Target, a Lacal_2735 family protein from Bacteroides: MKKITEMYKELLKKRLERKKQELSAVEESINMGGVAAVEKKKYIELKAVINELESIIDMAETMFEKDE

Starting antibody Fv, numbered sequentially along each chain: VH: QVQLVQSGAEVKKPGSSVKVSCKASGGTSRNYRIGWVRQAPGQGLEWVGSVRMLFGKANYARKFQGRVTITADKSSNIAYMELTSLRFEDTAVYYCARRSNYFGFLSSSGYHYGMGVWGQGTTVTVSS VL: QSALTQPPSASGSPGQSVTISCTGTYNGGVILFDVSWYQQHAGKVPKLMIFEVSERPSGVPDRFSGSKSGNTASLTVSGLQAEDEADYYCSSYSYSKDISVFGGGTKLTVL

Backbone model:
Amino acid sequence: MKKITEMYKELLKKRLERKKQELSAVEESINMGGVAAVEKKKYIELKAVINELESIIDMAETMFEKDE
Amino acid sequence: QVQLVQSGAEVKKPGSSVKVSCKASGGTSRNYRIGWVRQAPGQGLEWVGSVRMLFGKANYARKFQGRVTITADKSSNIAYMELTSLRFEDTAVYYCARRSNYFGFLSSSGYHYGMGVWGQGTTVTVSS
Amino acid sequence: QSALTQPPSASGSPGQSVTISCTGTYNGGVILFDVSWYQQHAGKVPKLMIFEVSERPSGVPDRFSGSKSGNTASLTVSGLQAEDEADYYCSSYSYSKDISVFGGGTKLTVL
Repeated sequence: MKKITEMYKELLKKRLERKKQELSAVEESINMGGVAAVEKKKYIELKAVINELESIIDMAETMFEKDE
Repeated sequence: QVQLVQSGAEVKKPGSSVKVSCKASGGTSRNYRIGWVRQAPGQGLEWVGSVRMLFGKANYARKFQGRVTITADKSSNIAYMELTSLRFEDTAVYYCARRSNYFGFLSSSGYHYGMGVWGQGTTVTVSS
Repeated sequence: QSALTQPPSASGSPGQSVTISCTGTYNGGVILFDVSWYQQHAGKVPKLMIFEVSERPSGVPDRFSGSKSGNTASLTVSGLQAEDEADYYCSSYSYSKDISVFGGGTKLTVL
């Protein structure tokens, strides 16, 4: 059985992968000729969200290691 | 001041392997990537692959898929690049470079998405 | 292998402006959204000059500028100086896939 802390980290990683899939879809839309201001803004926002999720996961791994 | 220090020059025979190290110092976060870029004599820059230090997940250029392994030891902040089945055309300077993540509100320094910090390079010579 | 095409050389006289192009192959799947430019003097390590198409790292003079139109990114060096003589590489980065590609490089000569 998995600890609750490991389940929480797994959920964060799943959310990260979903956001990367959204970013990949925006990249593909731009690659097919879509260069609207809305798509560029969404690209920037998704990168920021992904970076924050990666930072949160880094903190969670550090915090949970200390609590063990 | 983030710095990348690489292992020393290597002379190798065809068919052998080389493992180059890249130690990052001066930073506190593991949320960055180490990319590996090589340059053959008189040639341009060629991306080999990268590793996310946080997860140890690596991605490789298609050309090197199956011959390269890039790993991370996040406890020591060292990334490694191992290239196997060496050929004469693998003779090059191998650079590591740090790609930082987007800066949040927690740090005032060293933020950008490009490869802004480069190691000094490691010369790998493949000769018989 | 490289899906980014750069002219092999460019030149200008001191004080002039020079633009270096970087064109991606649409059918090859290369995207020119997260474009960076690197300067490399002979025998030195590369230096990041531009990231995210048009952003300058701290310490890079504002006479270096980047832009993108369609499938072509451009590096413009205005007020050309002798020290600008170097090789210049564009690079495209996929943040979703964590993969990168470099252009073939452009040798900039200051006349």

All structures and binding effects described here are computed, not measured.

Round 1. Heavy N31L + light F33L + light S96T is a predicted loss for binding. In the parent sequence, heavy Asn31 rests against target Glu54, and light Phe33 against target Ile30 and Tyr43. Light Ser96 fits beside target Leu23 and Ser24 while hydrogen-bonding to Glu27. Threonine's extra methyl may crowd that spot, but the variant cannot be placed reliably on the target, so the cause stays open. The starting design remains the parent.

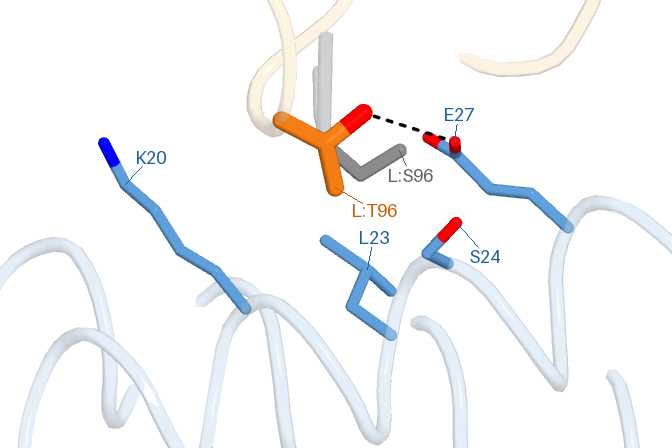
Light S96T near target Leu23, Ser24 and Glu27, with the old side chain gray, the new one orange and target residues blue. These views use one predicted model apiece and draw its polar contacts as dashes; the description keeps to bonds found in a majority of the models.

Round 2. The heavy N101E + heavy Y102R + light S96T variant shows poorer predicted binding. In the parent, heavy Asn101 hydrogen-bonds to target Glu54, while heavy Tyr102 has no stable partner. A glutamate at 101 could repel Glu54, although the variant's pose is uncertain and light S96T is again a suspect. All three mutations are dropped.

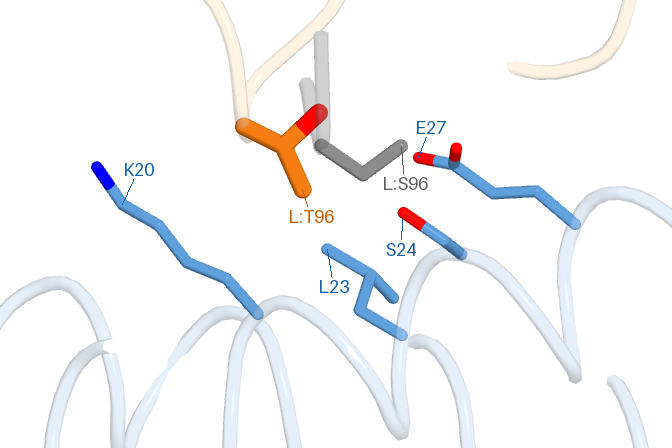
Light S96T beside target Lys20, Leu23, Ser24 and Glu27.

Round 3. Basically, heavy R52H + light F33T + light Y95L pushes predicted binding sharply upward. Light Leu95 keeps tyrosine's packing against target Leu23, Lys47 and Ile50, gives up the hydrogen bond to Asn51, and shifts its backbone hydrogen bond from Lys20 to Glu27. Leucine plausibly suits this largely aliphatic patch. Light Thr33 still meets target Ile30 and Tyr43. Heavy His52 loses arginine's salt bridge to target Glu54 but removes a positive charge near Lys20.

Elsewhere, heavy Tyr111 gains contact with target Ala48, Asn51 and Glu52, while heavy Asn101 loses its bond to target Glu54 and light Asp34 its bonds to target Tyr43 and Lys47. No single mutation can be credited, and all three enter the parent sequence.

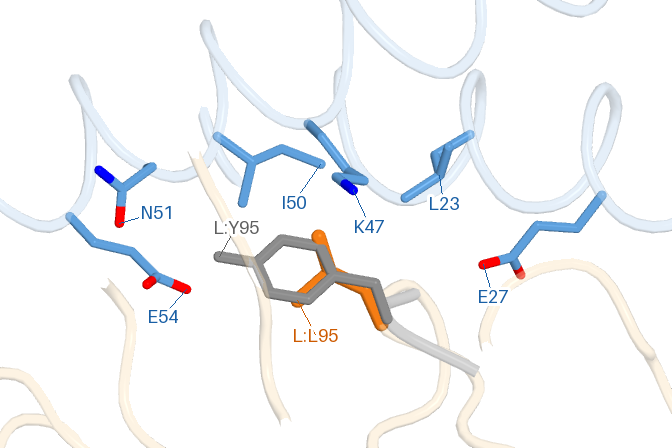
Light Y95L among target Leu23, Glu27, Lys47, Ile50 and Asn51.

Round 4. The heavy S29K + light L95V variant's engagement with the target likely fades, by prediction. Light Val95 still touches target Leu23 but no longer reaches Lys47 or Ile50, suggesting that it is too short. Heavy Lys29 loses serine's hydrogen bond to target Asp58, and light Asp98 loses its salt bridge to target Lys20. New light-chain hydrogen bonds to target Glu27 and Asn31 apparently do not compensate. The parent stands.

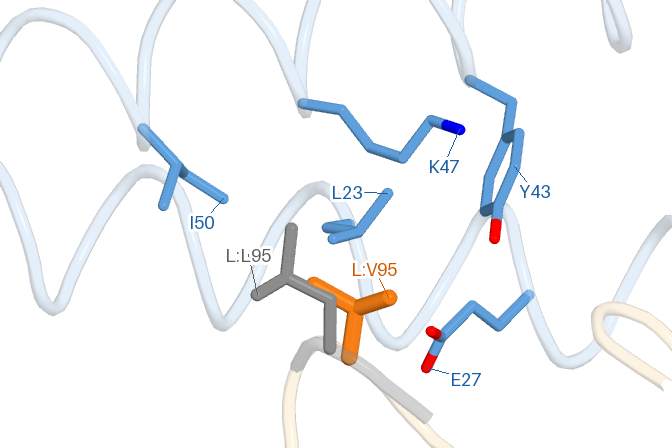
Light L95V with target Leu23, Glu27, Lys47 and Ile50.

Round 5. Assessed for target binding, the light D34G + light S96L variant is predicted to bind far less strongly than the parent sequence. Light Asp34 only grazes target Tyr43 in the parent, whereas light Ser96 sits close against target Leu23, Ser24 and Glu27. Leucine may be too bulky there, and glycine at 34 may loosen its loop. No dependable pose separates these ideas, and neither mutation is kept.

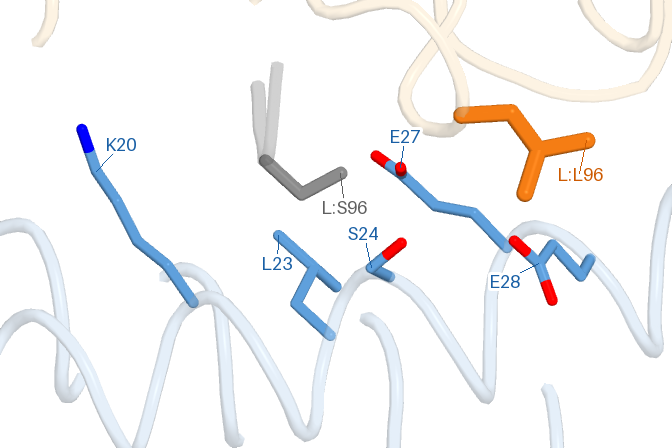
Light S96L, overlaid on the earlier design's pose, near target Leu23, Ser24 and Glu27.

Round 6. Predicted affinity class for heavy Y111S + light T33H + light L95Y: compromised. Heavy Ser111 abandons tyrosine's packing against target Ala48 and Asn51 and its hydrogen bonds to Lys47 and Glu52. Both light-chain replacements keep their packing partners, though Tyr95 lacks the backbone bond to target Glu27. Salt bridges form elsewhere, to target Lys47 and Glu27, while heavy-chain contacts with target Ser55 and Ile57 lapse. The losses seem to dominate, and the parent is retained.

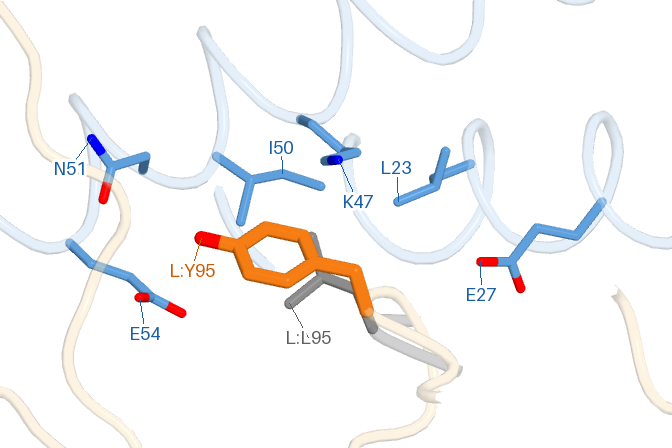
Light L95Y among target Leu23, Glu27, Lys47 and Ile50.

Round 7. Heavy N101L + light L95G is a large predicted loss for binding. Glycine has no side chain to replace light Leu95 against target Leu23, Lys47 and Ile50. A leucine side chain likewise cannot hydrogen-bond to target Asn51, the current partner of heavy Asn101. Either could matter, but the variant's placement is unresolved. Both mutations are discarded.

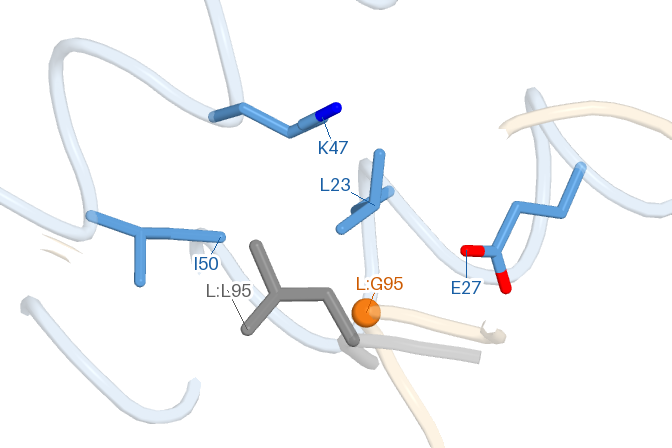
Light L95G with target Leu23, Glu27, Lys47 and Ile50.

Round 8. The heavy S29Q + heavy S109D + light D98N variant shows much poorer computed binding. In the parent, heavy Ser29 hydrogen-bonds to target Asp58, heavy Ser109 brushes target Ile44 and Lys47, and light Asp98 pairs with target Lys20. Neutral asparagine cannot keep that salt bridge, and glutamine may be too long for serine's bond. Without a trustworthy pose, these remain inferences. The parent is unchanged.

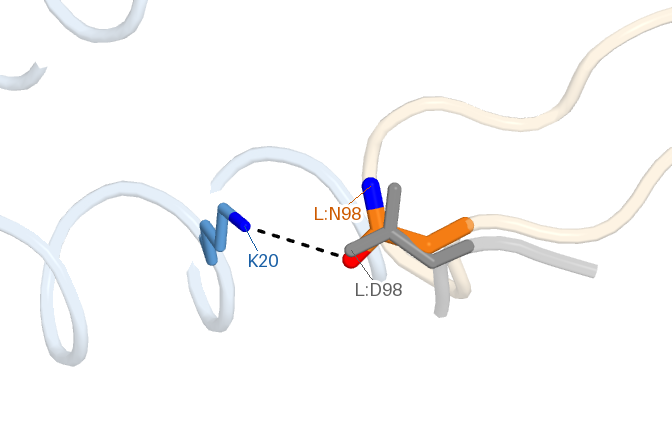
Light D98N beside target Lys20.

Round 9. Heavy R33I + light L95Y pushes predicted binding steeply downward. Heavy Arg33 forms a salt bridge with target Glu54, despite lying near the like charge of Lys20, and isoleucine makes no lasting contact in its place. Light Tyr95 adds hydrogen bonds to target Lys20 and Asn51, but heavy-chain contacts with target Ala48, Ser55 and Ile57 disappear. Extra hydrogen bonds at one position need not improve the whole interface. Neither mutation is carried forward.

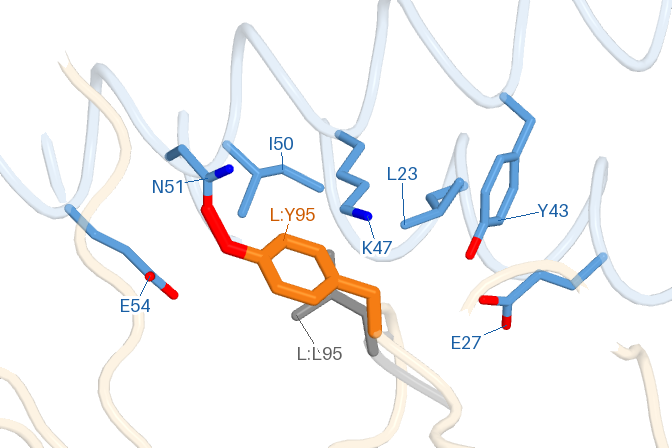
Light L95Y near target Leu23, Glu27, Lys47, Ile50 and Asn51.

Round 10. The heavy L54K + light D98Y variant's engagement with the target is expected to fade greatly. Heavy Leu54 lies against target Ile57, Asp58 and Glu61. Lysine might look suited to those acids, but it could sacrifice hydrophobic packing with Ile57. Tyrosine at light 98 meanwhile removes the charge that pairs with target Lys20. The variant yields no reliable arrangement to test either explanation, and the parent stays.

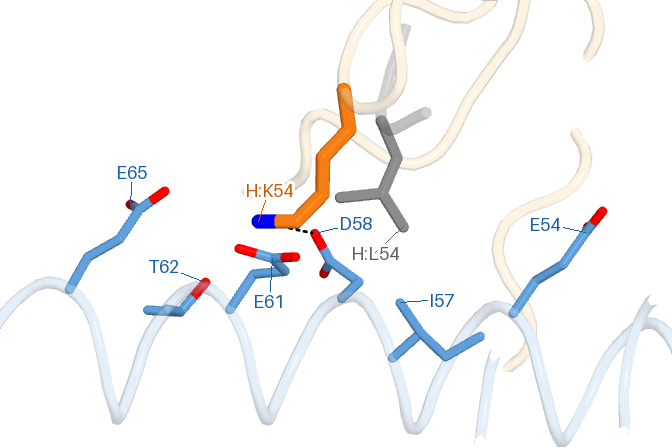
Heavy L54K beside target Ile57, Asp58 and Glu61.

Round 11. Assessed for target binding, the heavy G110S + light I31P variant is predicted to bind more strongly than the parent sequence. Light Pro31 touches target Glu27 and Asn31 just as isoleucine does, and heavy position 110 has no consistent target contact before or after. The contacts do not explain the gain, though both mutations restrict backbone freedom and might steady their loops. Both join the parent sequence.

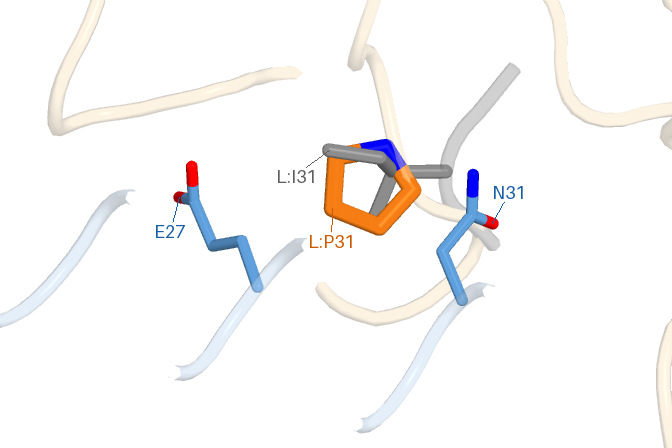
Light I31P with target Glu27 and Asn31.

Round 12. Predicted affinity class for heavy R33I + heavy Y102H + heavy S108T: compromised. Heavy Ile33 again forfeits the salt bridge to target Glu54. Heavy position 102 merely trades a glancing contact with target Ser55 for one with Asn51, and heavy 108 has no steady partner in either form. The missing salt bridge is the likeliest cause, though it is not isolated. The parent is kept.

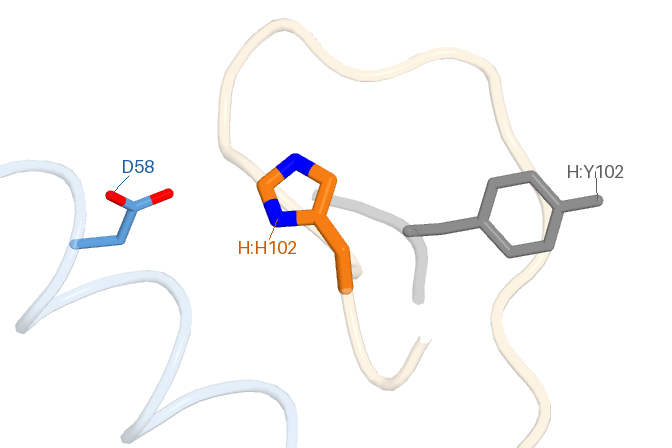
Heavy Y102H shown with target Asp58.

Round 13. Heavy R33M + heavy F105I is a large computed loss for binding. Methionine is long and flexible like arginine but uncharged, and heavy Met33 finds no stable contact. Heavy Ile105 only skims target Ser55 and Met59, while light Leu95 adds a backbone hydrogen bond to target Lys20. The pattern again suggests that heavy Arg33's pairing with target Glu54 matters. Both mutations are dropped.

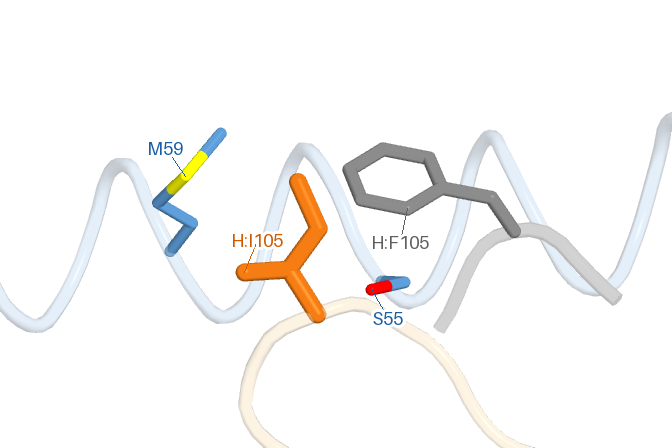
Heavy F105I near target Ser55 and Met59, with the old binder overlaid on the new pose.

Round 14. The heavy Y113S + light S96G variant shows better predicted binding. Heavy Ser113 gives up tyrosine's packing against target Lys47. Light Gly96 loses contact with target Leu23 and Ser24 but holds Glu27 through its backbone. Light Lys97 now settles against target Ser24, and heavy Lys57 gains a salt bridge to target Glu17, albeit near Lys20. Smaller side chains may let the loops seat more comfortably. Both mutations pass into the parent sequence.

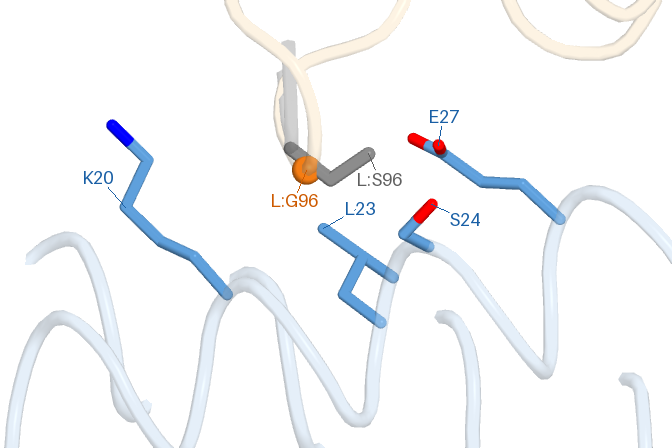
Light S96G beside target Lys20, Leu23, Ser24 and Glu27.

Round 15. Basically, light L32R + light G96R pushes predicted binding far downward. Both parent residues bond through their backbones, light Leu32 to target Asn31 and light Gly96 to target Glu27. Arginine at 96 probably crowds the target helix, consistent with the threonine and leucine variants, but the pose is uncertain and light Arg32 may contribute. The parent stands.

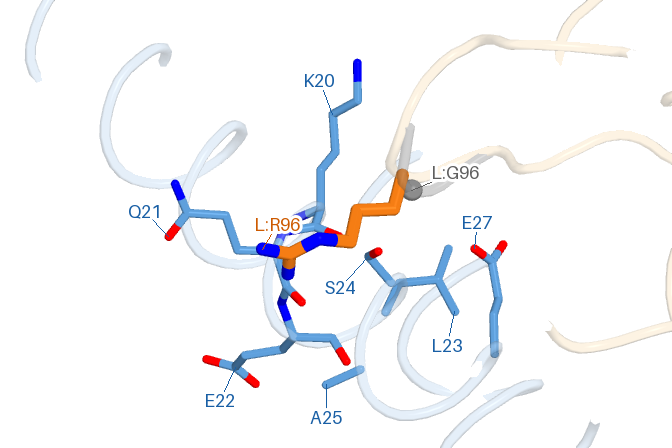
Light G96R, overlaid on the earlier design's pose, near target Lys20, Leu23, Ser24 and Glu27.

The best design overall comes from round 14 and is predicted to bind far better than the start. It carries heavy R52H + G110S + Y113S and light I31P + F33T + Y95L + S96G, and its interface is modelled with confidence.

Final sequence: VH: QVQLVQSGAEVKKPGSSVKVSCKASGGTSRNYRIGWVRQAPGQGLEWVGSVHMLFGKANYARKFQGRVTITADKSSNIAYMELTSLRFEDTAVYYCARRSNYFGFLSSSSYHSGMGVWGQGTTVTVSS VL: QSALTQPPSASGSPGQSVTISCTGTYNGGVPLTDVSWYQQHAGKVPKLMIFEVSERPSGVPDRFSGSKSGNTASLTVSGLQAEDEADYYCSSYSLGKDISVFGGGTKLTVL

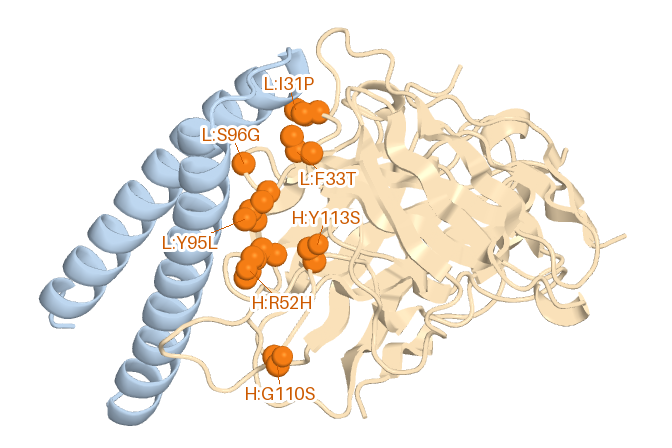
The final complex, with the target pale blue, the binder pale orange and side chains that differ from the start as orange spheres.

Because mutations always come in groups, preferences at single positions are inferred. On this helical target, the predictions favor leucine at light 95, spanning target Leu23, Lys47 and Ile50, followed by glycine at light 96, with both backbones bonding to target Glu27. They also favor keeping an acid at light 98 opposite target Lys20. Compact light Pro31 and Thr33 suffice to cover target Glu27, Ile30, Asn31 and Tyr43.

On the heavy chain, the predictions favor positively charged Arg33 facing target Glu54 and a small hydrogen-bonding Ser29 at target Asp58. Hydrophobic heavy Leu54 and Phe55 pack around target Ile57, and heavy Lys57 pairs with target Glu17. The predictions argue against bulk at light 96, shorter side chains or tyrosine at light 95, neutral residues at heavy 33 or light 98, and lysine at heavy 29 or 54, even with target acids nearby.